# Side-chain changes at the interface of a minibinder and a Variovorax RNA ligase family protein

The target is a 2'-5' RNA ligase family protein from Variovorax, and the sequence used may cover just one domain of it.

Target sequence: MTSLFFALHPDAAAAAQAAELAQRLRAAHGLASLATDPRRLHVTLHHLGAWPELPAGIAIGALQAAASLQGAAFEIRFDGVASFRSRARKHPLVLLGRAPMPALQGFRRDLGAALRLQGLAAEAGEFTPHMTLLRDERLLPEQSVDPIAWMARKFVLLQSLVGERRYVALGHWPLQG

Its site combines a helical surface, the flanking loops and neighboring strands. The binder is a three-helix protein of 63 residues.

Starting binder: SESRIKAAASFFVEYLKENGDKEQMESFAKALKELIKKSPNNPGIKKLAEYVLKELEKILKKQ

Predicted starting complex, target first:
Amino acid sequence: MTSLFFALHPDAAAAAQAAELAQRLRAAHGLASLATDPRRLHVTLHHLGAWPELPAGIAIGALQAAASLQGAAFEIRFDGVASFRSRARKHPLVLLGRAPMPALQGFRRDLGAALRLQGLAAEAGEFTPHMTLLRDERLLPEQSVDPIAWMARKFVLLQSLVGERRYVALGHWPLQG
Amino acid sequence: SESRIKAAASFFVEYLKENGDKEQMESFAKALKELIKKSPNNPGIKKLAEYVLKELEKILKKQ
């Protein structure tokens, strides 16, 4: 079983800050669950689906959609944490932004349009940028945190394999700054 | 542009080279041949699929 998604990675400083924050929240709230491996930290832009094996048409279409885009680098800025209520037993505890990020929203919209032009599924609904720090049975209320920010200078196409801990990059593309 | 298409495909080809077994690569190559024959009106998809297929065939012949 495999899935594909487009994402942004935090830079090294932001990843370290997110990992440190996750450990502080675990300690402060007695959370039993482990923090996300910093190497898996990301902001999802679009999920493309899941299949028993990687479909050739979808992989090629995704690569073409990404290659057709050009865009400027933009800031990602997260200054809140909250739990997203899930139907699963464990709920994502996420970094999120309390102020709008219109450049990120615009880029995500443009990527979605490029994907749809290739005949691929791309959700056009509401997009709440976030980065999951951990998943836990406890729900935390929204709270402010010291900002974690970085410049998004590339976007990536990632493959997730069931049973694998790492994501596999299938491609990456620069954002010009 | 053609250079951006080749860059995207090269990363993906390297993934298949490092992680695909022969049977998976042969199955993917077969699917690419079908995609090329039934390709929609997008010439970029066809060119990209042809590039990836060519690289997979080189890998498979070295096996």
């Amino acid at each position: 079983m495999t899935s594909l998604f487009f994402a942004l990675h935090p830079d090294a400083a932001a990843a370290a800050q997110a990992a440190e924050l996750a450990q502080r929240l675990r300690a402060a709230h007695g959370l039993a669950s482990l923090a996300t491996d910093p190497r898996r930290l990301h902001v999802t832009l679009h999920h493309l689906g899941a299949w028993p094996e990687l479909p050739a048409g979808i992989a090629i279409g995704a690569l073409q959609a990404a290659a057709s885009l050009q865009g400027a680098a933009f800031e990602i800025r997260f200054d809140g944490v909250a739990s997203f209520r899930s139907r699963a037993r464990k709920h994502p505890l996420v970094l999120l932004g309390r102020a709008p990020m219109p450049a990120l929203q615009g880029f995500r919209r443009d990527l979605g349009a490029a994907l749809r032009l290739q005949g691929l599924a791309a959700e056009a609904g509401e997009f709440t940028p976030h980065m999951t720090l951990l998943r836990d049975e406890r729900l935390l209320p929204e709270q402010s945190v010291d900002p974690i920010a970085w410049m998004a200078r590339k976007f990536v196409l990632l493959q997730s394999l069931v049973g694998e801990r790492r994501y596999v990059a299938l491609g990456h593309w620069p954002l010009q700054g | 542009s053609e250079s951006r298409i080749k860059a995207a495909a090269s990363f993906f080809v390297e993934y298949l080279k490092e992680n695909g077994d022969k049977e998976q690569m042969e199955s993917f190559a077969k699917a690419l041949k079908e995609l090329i024959k039934k390709s929609p009106n997008n010439p970029g998809i066809k060119k990209l699929a042809e590039y990836v297929l060519k690289e997979l065939e080189k890998i498979l012949k070295k096996q």

All structures and binding effects described here are inferred by computation, and none is observed experimentally. Each mutant is made from, and compared with, the best design so far, and its changes carry forward only where stated.

## The helical surface and the strands

The first mutant, A to V at position 31 with L to D at position 48, likely disfavors complex formation. Binder A31 only grazes target A56, but L48 lies against target I60, L63 and Q64. The mutant has no reliable modelled pose, though burying a carboxylate in this largely nonpolar patch would plausibly be costly.

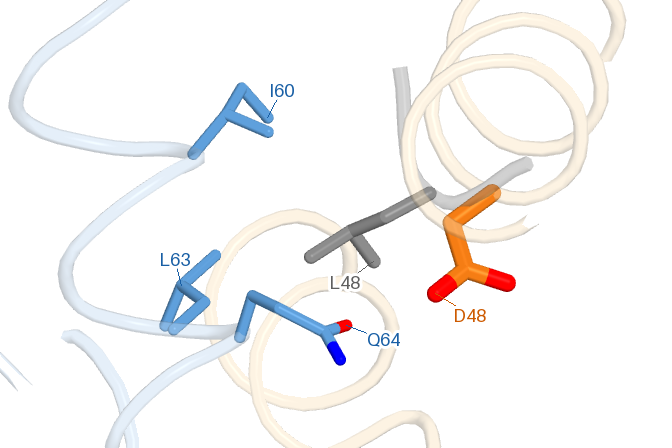
L to D at position 48, overlaid on the earlier pose near target I60, L63 and Q64, with the old side chain gray, the new one orange and target residues blue. The close-ups each come from a single predicted structure, whose polar contacts are dashed; the discussion ignores those that don't recur across predictions.

The variant with I to L at position 5 is predicted to keep roughly the same affinity. In helix 1, isoleucine brushes target Q64, whereas leucine rests on A67. Exchanging these hydrophobic isomers seems to relocate a contact without adding much.

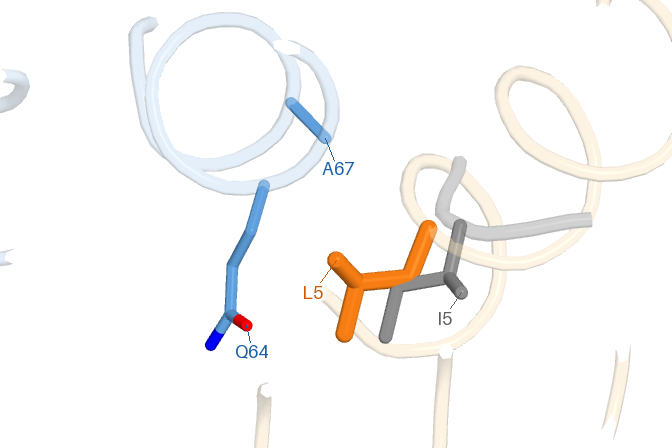
I to L at position 5, with target Q64 and A67.

After Y to W at position 15 and F to Q at position 28, the binder is predicted to bind more loosely. Binder Y15 hydrogen-bonds to target Q159 and covers V168 and L170, while F28 meets target L54 and A56. No dependable pose emerges, and either the lost hydroxyl or the lost nonpolar surface could be responsible.

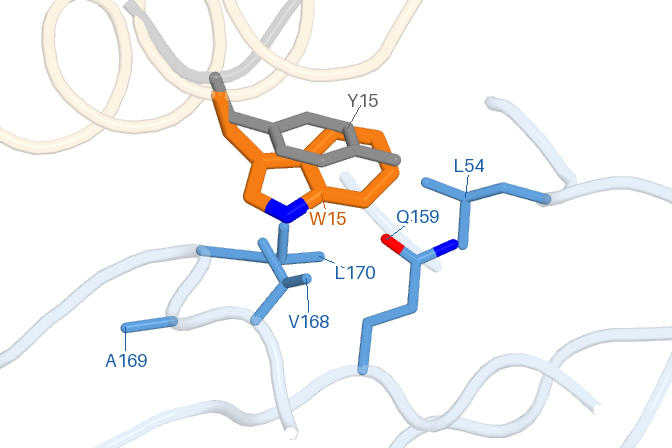
Y to W at position 15, overlaid on the earlier pose near target Q159, V168 and L170.

The computed effect of A to L at position 8 with F to L at position 11 is negative for binding. Binder A8 sits against target W173, and F11 spans the target strand from A169 to H172. Leucine may crowd the first site or cover the second poorly, but the mutant's placement is too uncertain to tell.

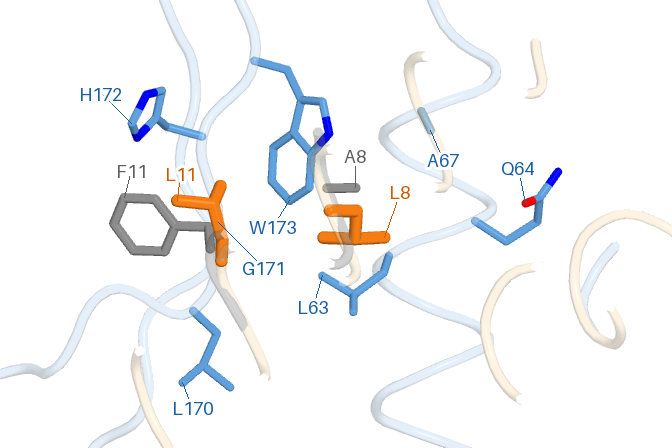
A to L at position 8 and F to L at position 11, overlaid on the earlier pose near target L170 to W173.

Combining F to R at position 11 with L to N at position 35 likely disfavors the complex. Both put polar groups in place of hydrophobic contacts, those of binder F11 with the strand and L35 with target G57 and I60. Lost packing is a reasonable inference, although no convincing pose supports it.

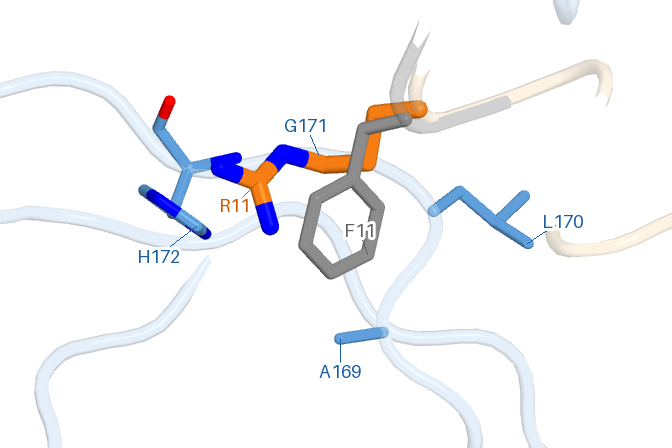
F to R at position 11, overlaid on the earlier pose near target A169 to H172.

## The edge of the target helix

The variant with F to Y at position 28 and A to W at position 31 is predicted to lose affinity. Both original side chains project from helix 2 toward target A56. Adding a hydroxyl and an indole may overfill this region, but the modelled pose is unreliable.

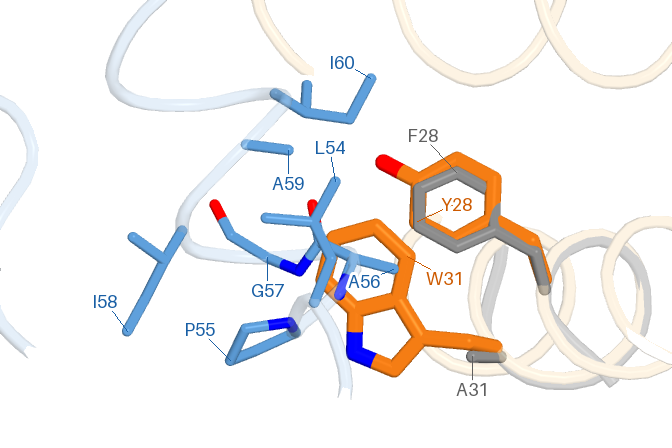
F to Y at position 28 and A to W at position 31, overlaid on the earlier pose near target L54 to I60.

After A to E at position 31, the binder is expected to bind much more tightly. Where alanine hardly reaches target A56, glutamate lies against it and hydrogen-bonds to its backbone. Exposed backbone amides near the start of a helix are natural partners for a carboxylate, which may explain the gain. Binder F12, Y15 and I45 also gain packing on target A59, Q159 and I60, respectively. The change is carried forward.

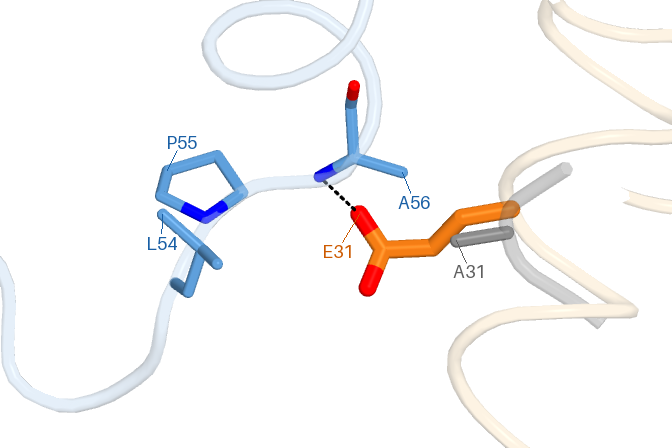
A to E at position 31, with target L54, P55 and A56.

## The loops and neighboring helix faces

Computed against the best design so far, R to L at position 4 with N to K at position 42 is strongly negative for binding. Binder R4 hydrogen-bonds to the backbone of target A66, A67 and L69, and the binder's loop residue N42 bonds to target Q118. Neither replacement holds a stable contact, so either loss may contribute.

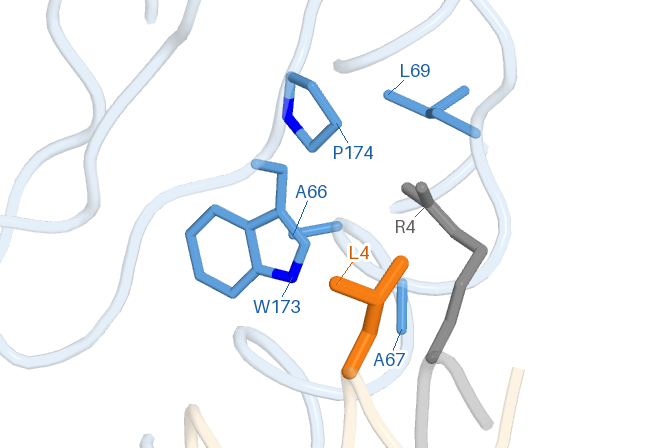
R to L at position 4, with target A66, A67 and L69.

Pairing A to K at position 8 with F to Y at position 12 likely disfavors complex formation strongly. Binder A8 lies close to target L63 and W173, and F12 nestles among target L54, A59, L63 and L170. A charge or hydroxyl could suit these nonpolar surroundings poorly, though the mutant cannot be placed with confidence.

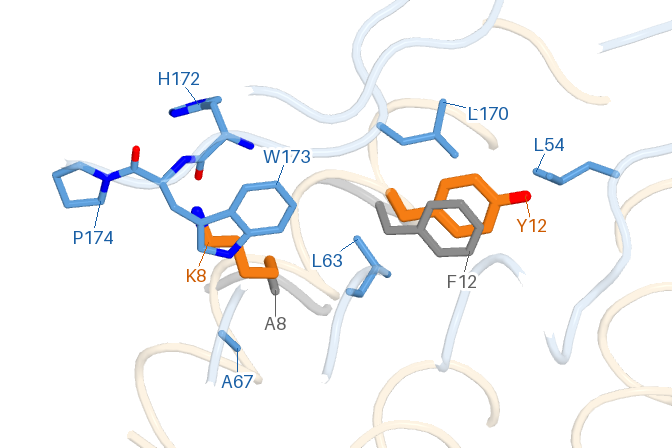
A to K at position 8 and F to Y at position 12, overlaid on the earlier pose near target L54, L63, L170 and W173.

The variant with I to Q at position 5 and S to R at position 27 gains predicted affinity. Binder Q5 turns a glancing contact with target Q64 into a hydrogen bond. Binder S27 has no lasting contact, whereas arginine forms a salt bridge with target E53 and a hydrogen bond to the L54 backbone. Together these appear to outweigh binder F12's lost packing on L54, and both changes are kept.

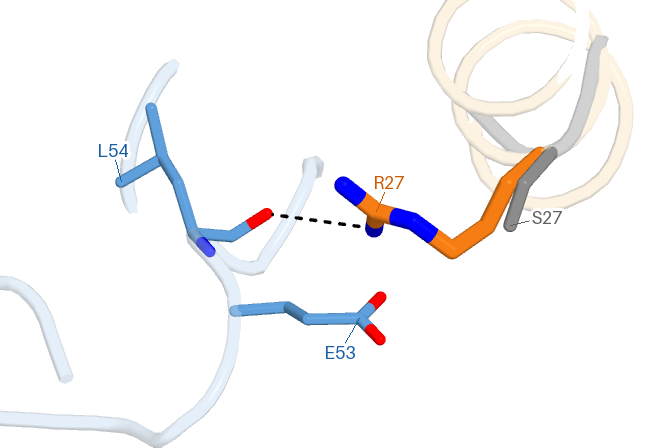
S to R at position 27, with target E53 and L54.

After F to W at position 11 and R to Y at position 27, the binder is predicted to bind far more loosely. Tryptophan retains target G171 and H172 but loses A169 and L170, and tyrosine gives up the salt bridge to E53. Binder E31 also loses its backbone hydrogen bond, so several losses may add up.

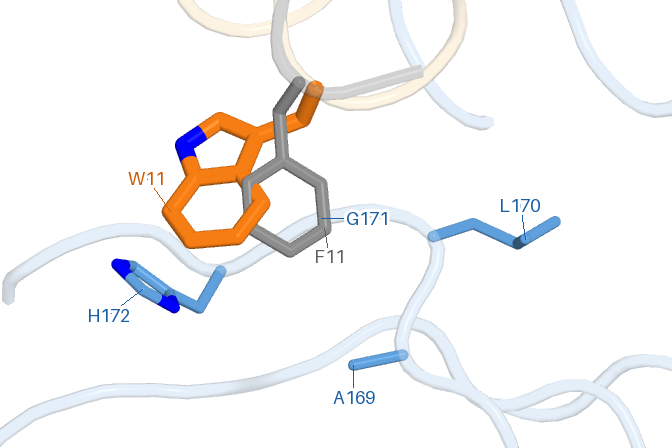
F to W at position 11, with target A169 to H172.

The computed outcome of F to M at position 28 with K to E at position 58 is positive for binding. Methionine keeps phenylalanine's contact with target A56 but not with L54, and binder position 58 makes no persistent target contact in either form. The contacts do not explain the gain. Both changes are carried forward.

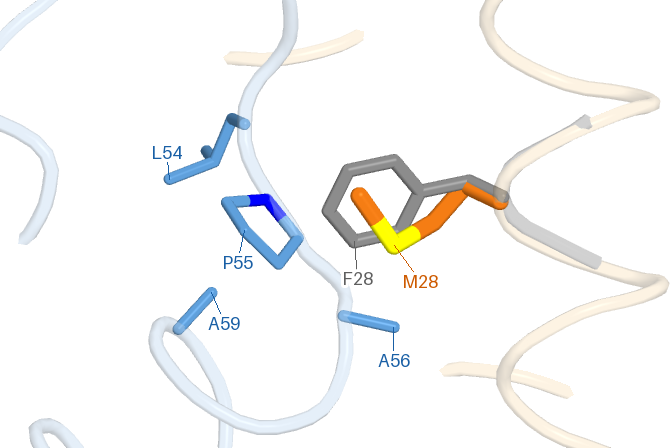
F to M at position 28, with target L54 and A56.

## The central patch and its rim

Introducing G to A at position 44 and L to V at position 48 is expected to disfavor complex formation markedly. Binder position 44 only skims target Q64 either way. The shorter valine keeps target I60 but no longer reaches L63 or Q64, suggesting an underfilled interface. Binder F12 picks up I60, while R4 loses its bond to the target A66 backbone.

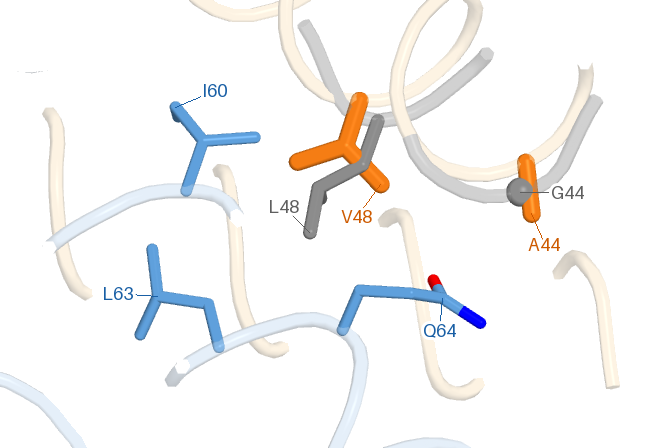
G to A at position 44 and L to V at position 48, with target I60, L63 and Q64.

The variant with E to K at position 31 and I to M at position 45 keeps about the same predicted affinity. Lysine still rests on target A56 and trades the backbone hydrogen bond for a salt bridge with E53. Methionine adds target G61 to isoleucine's contacts with I60, Q64 and Q118. Gains and losses may cancel, and neither change is retained.

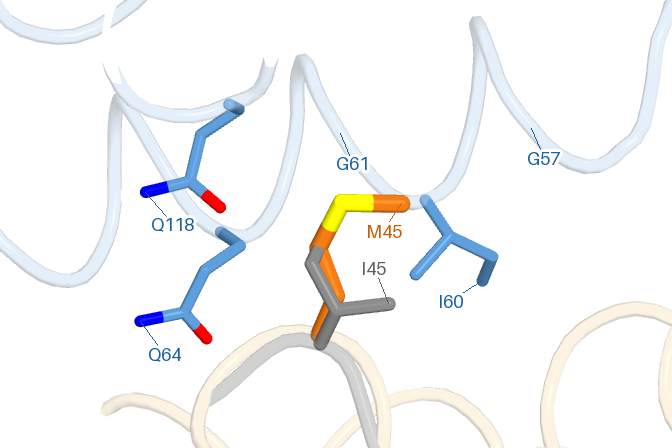
I to M at position 45, with target I60, G61, Q64 and Q118.

After R to S at position 4 and L to Y at position 35, the modelled binding is much looser. Serine only brushes target A67 and W173 and makes none of arginine's backbone hydrogen bonds. Tyrosine meets target G57 and I60 as leucine does. The contacts point toward position 4, although tyrosine's bulk may also matter.

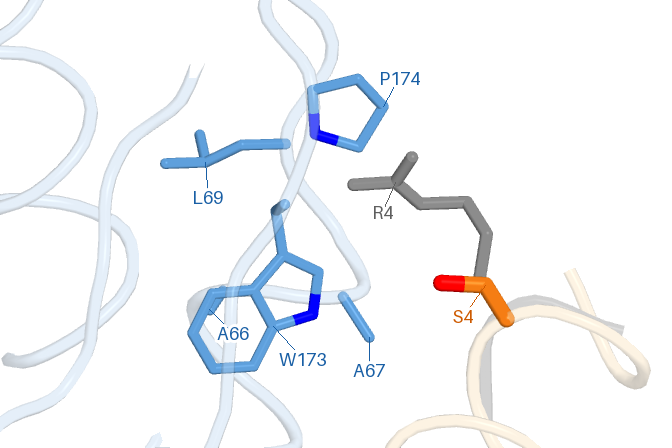
R to S at position 4, with target A66, A67, L69 and W173.

The computed effect of R to F at position 27 is strongly negative for binding. Phenylalanine still lies against target E53 but cannot form a salt bridge, and binder Y15 loses packing on target Q159. This single change, consistent with the tyrosine mutant, suggests that the charge is what counts here.

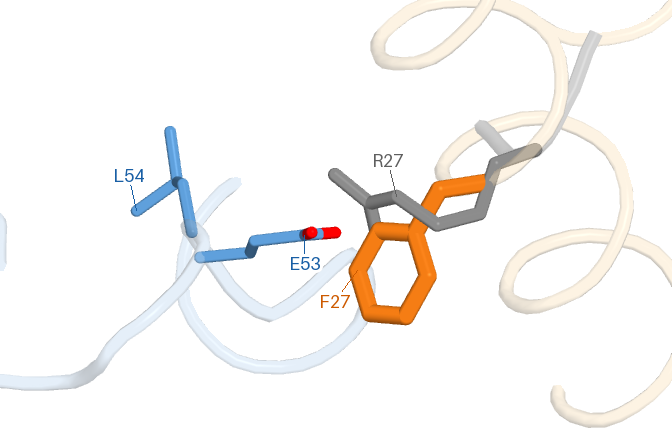
R to F at position 27, with target E53 and L54.

Combining A to T at position 8 with D to T at position 21 likely favors complex formation. Binder A8 only grazes target L63 and W173, whereas threonine packs against both and hydrogen-bonds to W173. A compact side chain with a hydroxyl may fit where the longer leucine and lysine may not. Binder loop position 21 has no steady target contact before or after, though an indirect contribution remains possible. Both changes are kept.

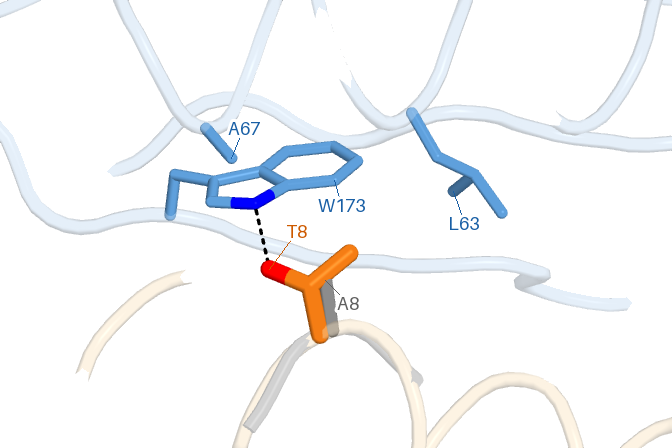
A to T at position 8, with target L63, A67 and W173.

The variant with R to Y at position 4 and L to W at position 35 is predicted to lose much affinity. Tyrosine lies on target A67 and P174 without arginine's backbone hydrogen bonds. Tryptophan retains target G57 and I60, but binder F12 loses target L54 and binder I45 loses Q118. The added aromatic surface apparently fails to compensate.

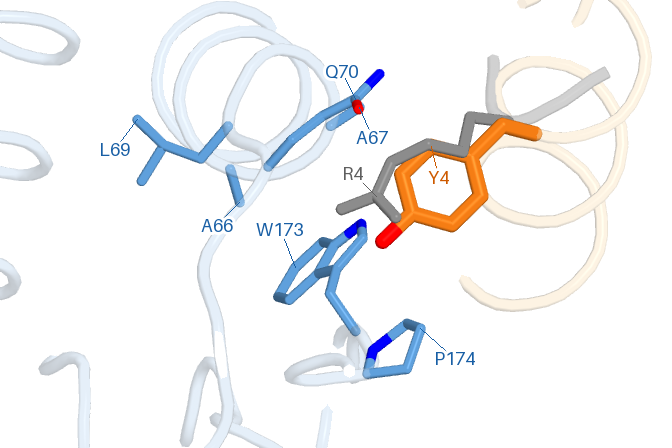
R to Y at position 4, with target A67, L69 and P174.

After L to I at position 48 and V to S at position 52, the binder is expected to bind less tightly. Isoleucine keeps target L63 and Q64 but loses I60, which serine, unlike valine, scarcely reaches. Binder F12 shifts from target L54 to I60, yet weaker coverage by helix 3 plausibly dominates.

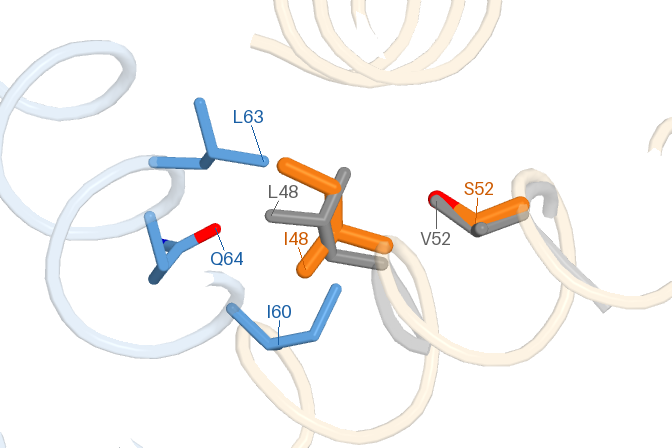
L to I at position 48 and V to S at position 52, with target I60, L63 and Q64.

## The whole interface

The best design overall carries Q5, T8, T21, R27, M28, E31 and E58. It has a confidently modelled interface and is predicted to bind far better than the start.

Final binder: SESRQKATASFFVEYLKENGTKEQMERMAKELKELIKKSPNNPGIKKLAEYVLKELEEILKKQ

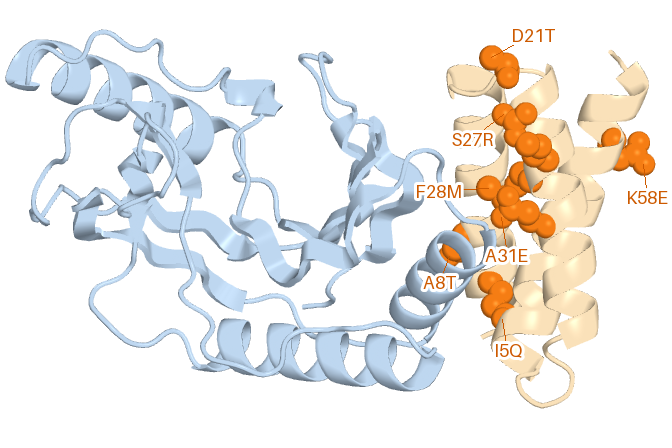
The final complex, with the target pale blue, the binder pale orange and side chains that differ from the start as orange spheres.

The predictions favor a hydrophobic center. Binder L32, L35, I45, L48 and V52 surround target I60, F12 meets target L54, L63 and L170, and F11 and Y15 cover the strands, with Y15 bonding to target Q159. Methionine suits binder position 28, beside target A56.

At the rim, they favor polar side chains that reach a specific partner. Binder R4 and E31 bond to target backbone, R27 pairs with target E53, and Q5, T8 and N42 bond to target Q64, W173 and Q118, respectively. Only the preferences for glutamate over alanine at 31 and arginine over phenylalanine at 27 rest on isolated changes, and lysine at 31 appears tolerated alongside M45.

With the caution that paired changes share responsibility, the predictions argue against replacing either arginine, substituting F11 or L48, putting long side chains at position 8 or aromatics at 35, and bringing polar groups into the hydrophobic center.